The binder covers a patch of strands and neighbouring helices on a pyridoxamine 5'-phosphate oxidase-related FMN-binding protein from Actinomycetes. The structures and binding effects described here are all computed, and none has been measured.

Target sequence: MTEGERDRQLQVLDVDECYRLLATEQIGRLGVNAEHYPLIFPVNFALDGTTIVIRTDTGTKLSAADHANVTFEVDQIDRGTRAGWSVLVRGLAEEVTAEHRAELVERTRASGVEPWAPGEHGHWMRLIPQQISGRRIVPGRLPPAFEPAAYP

Starting minibinder, 89 residues: QSDIIRMLERMLNFLRAAQEEDDEDQDIEENDQQMQVYLYFYRVNKDEFTKKEKKLFTYLIKKIKKIVKLSEKAKKKVKEFLEAYKKEQ

Modelled complex:
């Protein structure tokens, strides 16, 4: 372990901070187990209270996620400071279709997930988290040993 | 089904599964994460719970606390929740 790595702090985030961070982003990564492989694809999302509402145009991968345990991940990494955070959600996902109660369909669509293109054939999912965990890495400071006078 | 009913069903399933586990197989960190999700869900969605749903939620929290291993931090959060619920009755 380098000295710079010792100066960085790894923070384990509580559930409140995890939800606060999720609320600042609009794109995440949905993980599903399809055809004996873990598949990961980007999705638009928003929060409806504690529920993650996901919109995607991927019908086949949605079948693997419907009524299934899935993962969902969001992160933000600053390349300049090499610091950032990640939140991992594990939970049960369900696709919401016209066969569901109208109130649930309306609430799901009212969550504010905006597709990025016209002509999309979007699928809507609700993910109710079972576990949520998060980590943050904060920047360290450079030690004074980098002064040029220290090198004859 | 509403998200509240789905969460209550998950809590019941968690309780039933925990009742069948040996103490040696329990993972305290995972149990803490699960309990934190339940308590957070309630806090955010409390106004959407019916009176019966609040009572069932609280009952399930009490039973889960008795059966699963939790850190002292998580036990304290559960105690605070139960005290707040009692005052609201």
């Amino acid at each position: 372990m380098t000295e710079g790595e010792r100066d960085r702090q790894l923070q384990v985030l509580d559930v409140d901070e995890c939800y606060r961070l999720l609320a600042t982003e609009q794109i995440g990564r949905l993980g599903v187990n399809a055809e004996h492989y873990p598949l990961i694809f980007p999705v638009n999302f928003a929060l409806d209270g504690t529920t993650i509402v996901i919109r995607t145009d991927t019908g086949t991968k949605l079948s693997a996620a419907d009524h299934a345990n899935v993962t969902f991940e969001v992160d933000q990494i600053d390349r300049g400071t090499r610091a950032g955070w990640s939140v991992l959600v594990r939970g049960l996902a369900e696709e919401v279709t016209a066969e569901h109660r109208a109130e649930l369909v309306e609430r799901t669509r009212a969550s504010g997930v905006e597709p990025w293109a016209p002509g999309e054939h979007g699928h809507w999912m609700r993910l109710i988290p079972q576990q949520i965990s998060g980590r943050r890495i904060v920047p360290g400071r450079l030690p004074p040993a980098f002064e040029p006078a220290a090198y004859p | 089904q509403s998200d509240i009913i789905r969460m209550l069903e998950r809590m019941l399933n968690f309780l039933r599964a925990a009742q069948e586990e040996d103490d040696e197989d329990q993972d305290i960190e995972e149990n803490d994460q699960q309990m934190q999700v339940y308590l957070y869900f309630y806090r955010v969605n409390k106004d959407e719970f019916t009176k019966k749903e609040k009572k069932l939620f609280t009952y399930l929290i009490k039973k889960i606390k008795k059966i699963v291993k939790l850190s002292e931090k998580a036990k304290k959060k559960v105690k605070e929740f139960l005290e707040a619920y009692k005052k609201e009755q």

Binder helix 1 lies against target I128 and Q130, while helix 2 runs from the strand at target Q130 to I132 across to V15, D16, Y19 and T50. Each trial mutates the reference, the best binder so far, which is initially the starting design.

## Trial 1: positions 40 and 45

Problem: What does Y40F+N45L, in helix 2, do to binding?

Solution: Computed binding goes down. Binder Y40 lies against target V15, D16, Y19 and T50, and N45 hydrogen-bonds to target T50. Both mutations remove polar groups, but the variant cannot be placed reliably, so the cause stays uncertain.

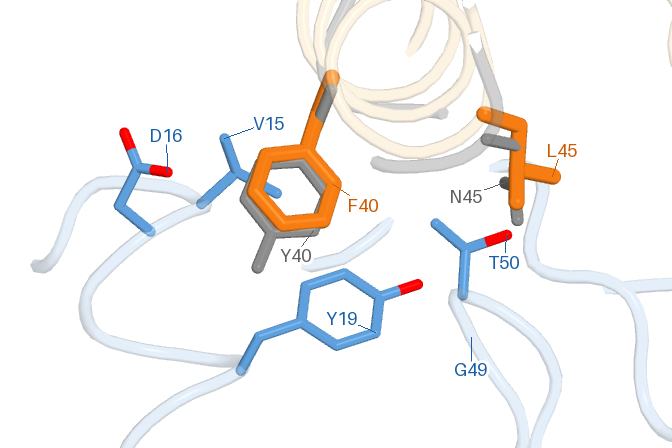
Y40F+N45L near target V15, D16, Y19 and T50, with old side chains gray, new ones orange and target residues blue. The close-ups each come from a single predicted structure, whose polar contacts are dashed; only those that persist from model to model count as bonds in the text.

## Trial 2: positions 6 and 7

Problem: How does R6Q+M7H, in helix 1, fare?

Solution: It is predicted to bind more weakly. Binder R6 rests on target I128, whereas Q6 only grazes it and E94. H7 fits more closely against target I128 than M7, apparently without compensating.

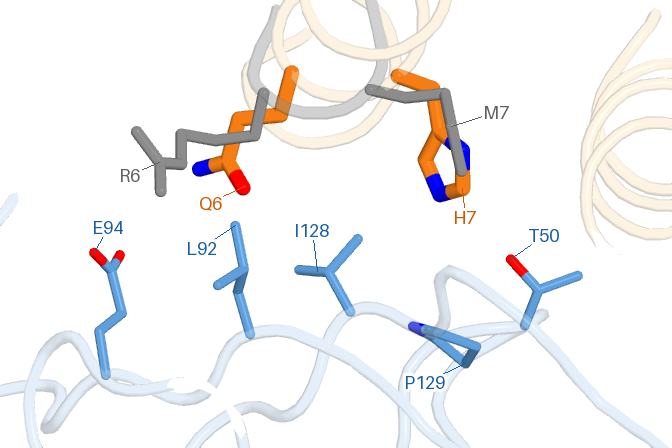
R6Q+M7H near target L92, E94 and I128.

## Trial 3: position 10

Problem: What follows from R10M in helix 1?

Solution: It is a predicted gain and becomes the reference. Methionine gives up arginine's hydrogen bond to the target I128 backbone, keeps contact with I128 and Q130, and adds L92. A nonpolar side chain probably suits this leucine and isoleucine surface.

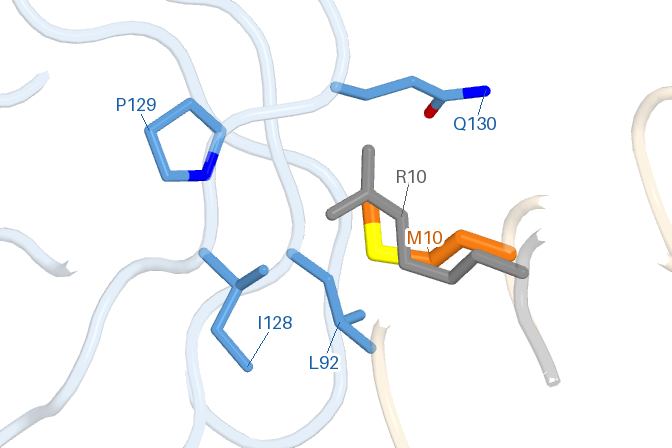
R10M near target L92, I128 and Q130.

## Trial 4: position 1

Problem: What is the effect of Q1M, at the binder's N-terminus?

Solution: Computed binding is about the same, so the reference stays. Contact with target H100 gives way to a faint touch on L104, suggesting that this end contributes little.

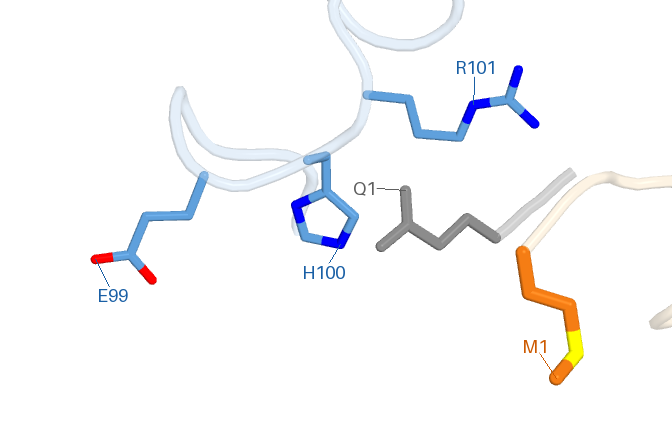
Q1M near target E99, H100 and R101.

## Trial 5: positions 30, 33 and 40

Problem: How does E30D+Q33I+Y40L, in helix 2, compare?

Solution: The predicted loss is large, and no dependable pose emerges. Binder E30 and Q33 only skim the target, while Y40 sits against V15, D16, Y19 and T50. Losing its broad ring is a plausible cause, though no mutation is isolated.

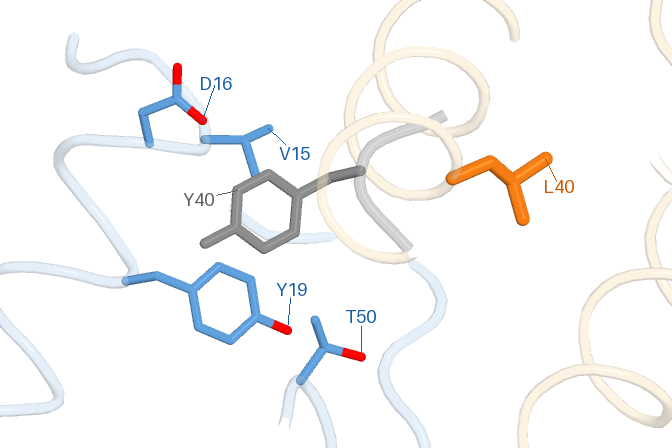
Y40L near target V15, D16, Y19 and T50.

## Trial 6: position 10

Problem: What happens with M10I?

Solution: Computed binding goes up, and I10 is carried forward. It meets the same target residues, L92, I128 and Q130, perhaps more snugly because it is branched and less flexible. Elsewhere, binder E30 gains a salt bridge to target R90, Q33 hydrogen-bonds to target Q131, and Q34 shifts from target Q130 to Q131.

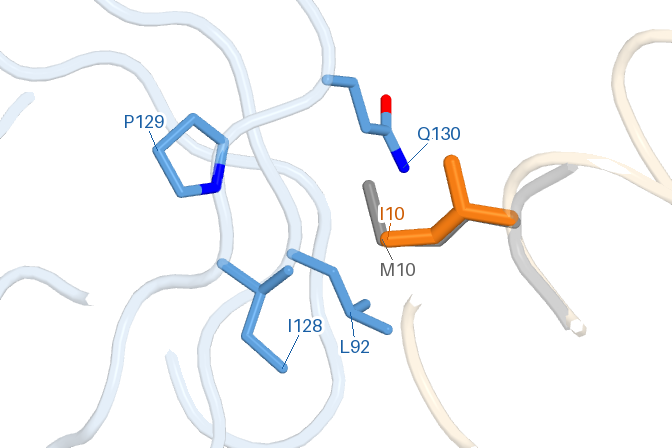
M10I near target L92, I128 and Q130.

## Trial 7: position 10

Problem: What does I10L do?

Solution: The variant is predicted to bind more weakly. Leucine retains target Q130 but loses L92 and I128, and the new bonds from binder E30 and Q33 disappear. Since the two residues are isomers, shape seems to matter as well as hydrophobicity.

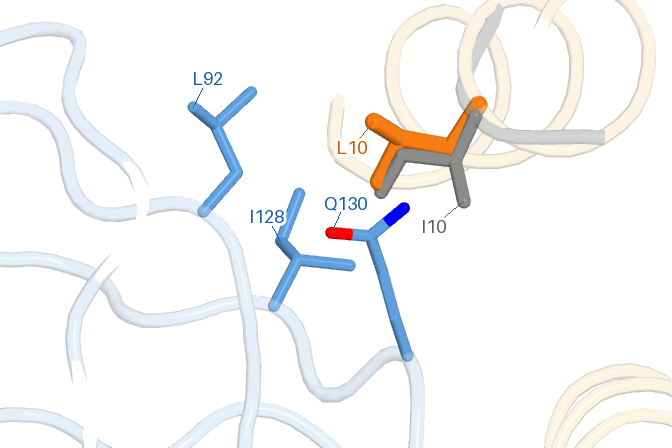
I10L near target L92, I128 and Q130.

## Trial 8: positions 10 and 40

Problem: How does I10Q+Y40R fare?

Solution: Computed binding drops sharply. Binder Q10 hydrogen-bonds to the target I128 backbone but no longer nestles against L92 and I128. Binder R40 keeps target V15 and Y19 and forms a salt bridge with D16, but loses T50. The new polar bonds apparently cannot replace the lost packing.

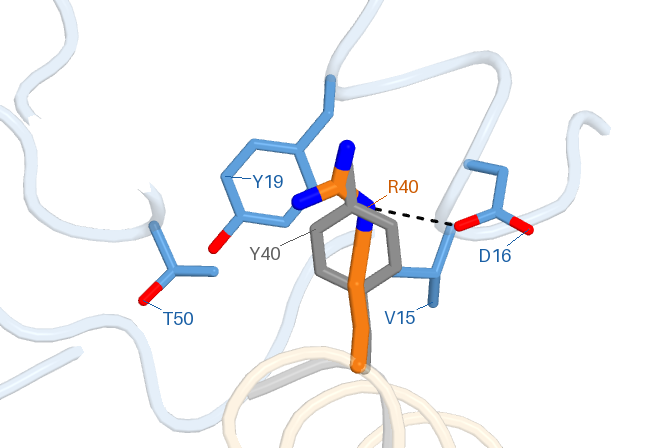
Y40R near target V15, D16, Y19 and T50.

## Trial 9: position 7

Problem: What comes of M7V in helix 1?

Solution: It brings a predicted loss. Methionine brushes target I128 and P129, valine only I128, and binder Q33 loses its hydrogen bond to target Q131. These small differences explain little; valine's lower helix propensity may contribute.

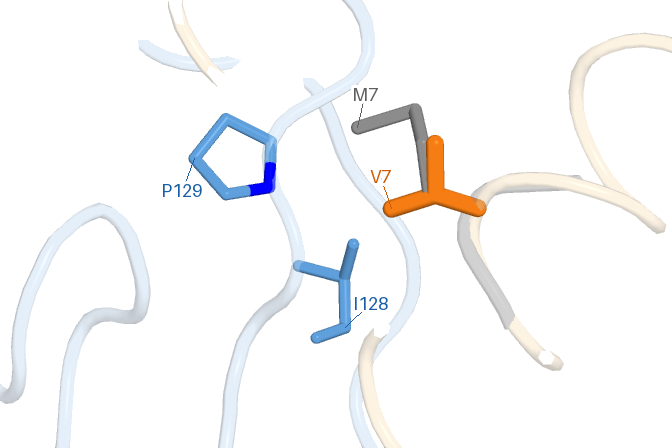
M7V near target I128 and P129.

## Trial 10: positions 34 and 36

Problem: What is the effect of Q34S+Q36E in helix 2?

Solution: The pair is predicted to bind more tightly and joins the reference. Binder S34 keeps glutamine's hydrogen bond to target Q131 with less packing, and E36 touches target V15 more lightly than Q36. The contacts do not account for the gain.

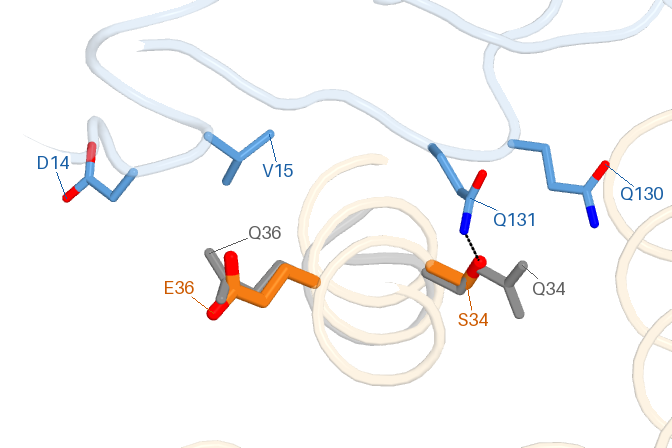
Q34S+Q36E near target V15, Q130 and Q131.

## Trial 11: positions 38, 41 and 67

Problem: How does Y38F+F41Q+I67V, in helices 2 and 3, compare?

Solution: Computed binding goes up, and all three are kept. Binder F38 settles against target Q130, which Y38 only grazes. F41 by now just skims target T50, whereas Q41 lies against it and hydrogen-bonds to the P129 backbone. Binder S34 also gains a bond to the target Q130 backbone. Position 67 makes no lasting target contact, so helix 2 is the likelier source, though credit cannot be divided.

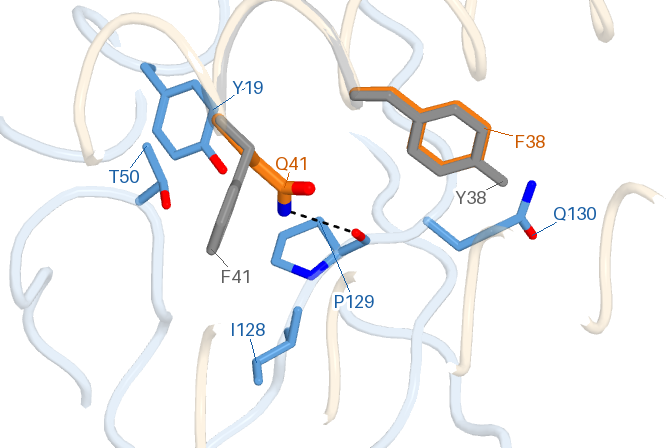
F41Q+Y38F near target T50, P129 and Q130.

## Trial 12: positions 36 and 37

Problem: What follows from E36K+V37A in helix 2?

Solution: The variant is predicted to bind much more weakly. Position 36 stays marginal at target V15. Binder V37 fits against target P129 through I132, a stretch alanine hardly reaches, and the hydrogen bonds from binder Q33 and S34 vanish. Lost bulk is the likelier cause, but the charge reversal may contribute.

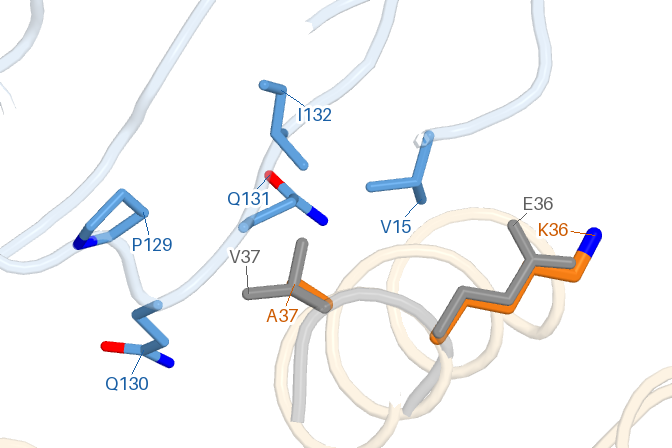
V37A+E36K near target V15 and P129 through I132.

## Trial 13: position 14

Problem: What does F14K, in helix 1, do?

Solution: Predicted binding hardly moves, and F14 stays. Both side chains only brush target Q130, which may be why such different chemistry is tolerated.

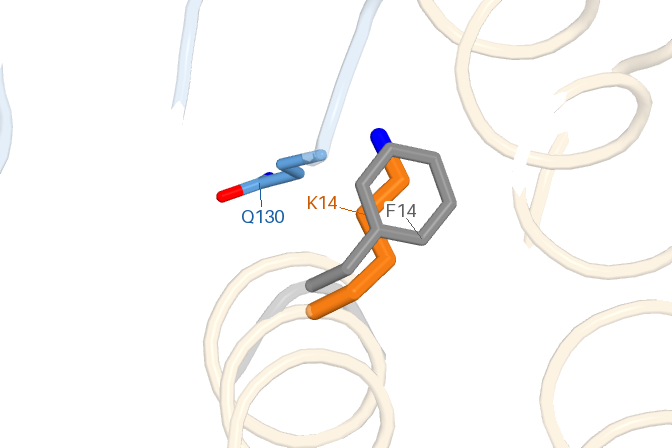
F14K near target Q130.

## Trial 14: position 34

Problem: How does S34I fare?

Solution: Computed binding is essentially level, so S34 remains. Isoleucine trades the hydrogen bond to the target Q130 backbone for packing against Q130 and Q131, seemingly an even exchange.

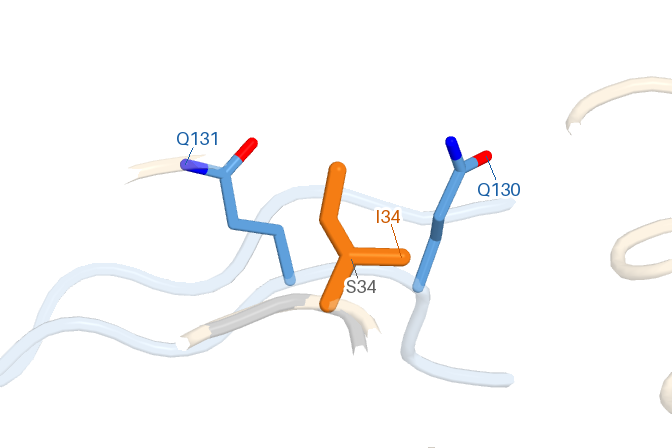
S34I near target Q130 and Q131.

## Trial 15: positions 3, 34 and 38

Problem: What happens with D3A+S34G+F38P, in helices 1 and 2?

Solution: The result is a large predicted loss, with no trustworthy placement. Alanine cannot reproduce binder D3's hydrogen bond to target T51 or salt bridge to R126, although it removes a like charge near target D48. Glycine and proline replace residues that contact target Q130 and may also destabilize helix 2. Any of these could be responsible.

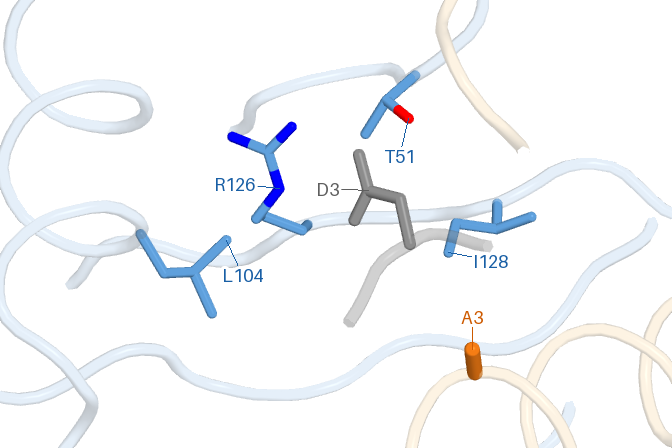
D3A near target T51, R126 and I128, with the variant laid onto the earlier design's pose.

## Trial 16: position 1

Problem: What is the effect of Q1E?

Solution: There is no appreciable predicted change, and the reference stays. Binder Q1 now just grazes target R101, and glutamate finds no lasting partner, consistent with a peripheral position.

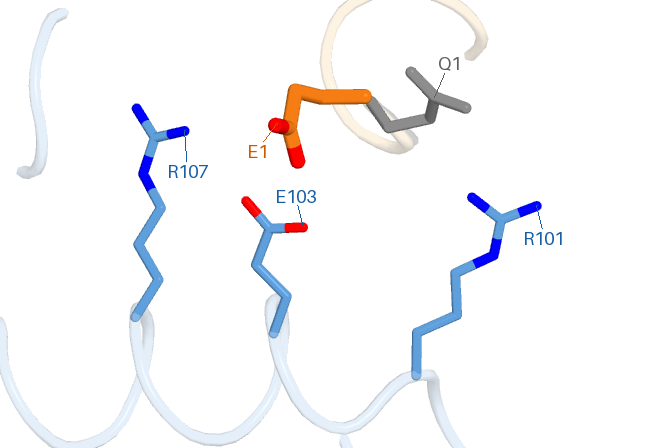
Q1E near target R101, E103 and R107.

## What the target wants

The best design comes from trial 11 and carries R10I+Q34S+Q36E+Y38F+F41Q+I67V. It is predicted to bind far more tightly than the start, with a confidently modelled interface.

Final sequence: QSDIIRMLEIMLNFLRAAQEEDDEDQDIEENDQSMEVFLYQYRVNKDEFTKKEKKLFTYLIKKIKKVVKLSEKAKKKVKEFLEAYKKEQ

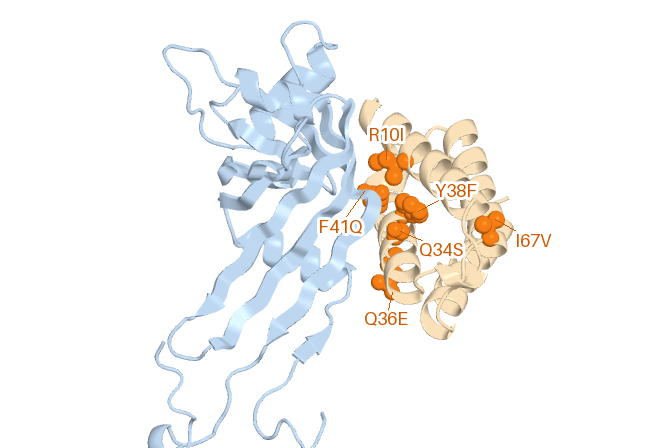
The final complex, with the target pale blue, the binder pale orange and side chains that differ from the start as orange spheres.

The predictions favor isoleucine at binder position 10, against target L92, I128 and Q130, over methionine, leucine or arginine. Evidence from combined mutations also supports V37 against target P129 through I132, tyrosine at 40 across target V15, D16, Y19 and T50, F38 against target Q130, and Q41 reaching the target P129 backbone.

Polar partners surround this modelled core, though none is tested alone. Binder D3, R6, E30, R43 and E48 form salt bridges with target R126, E94, R90, D16 and R107, respectively, while binder Q33 and N45 hydrogen-bond to target Q131 and T50.

Binder positions 1 and 14 tolerate the substitutions tried, and 34 accepts serine or isoleucine. The predictions argue against valine at 7 and, less directly, against polar residues at 10, shrinking V37, replacing Y40, or putting glycine and proline into helix 2.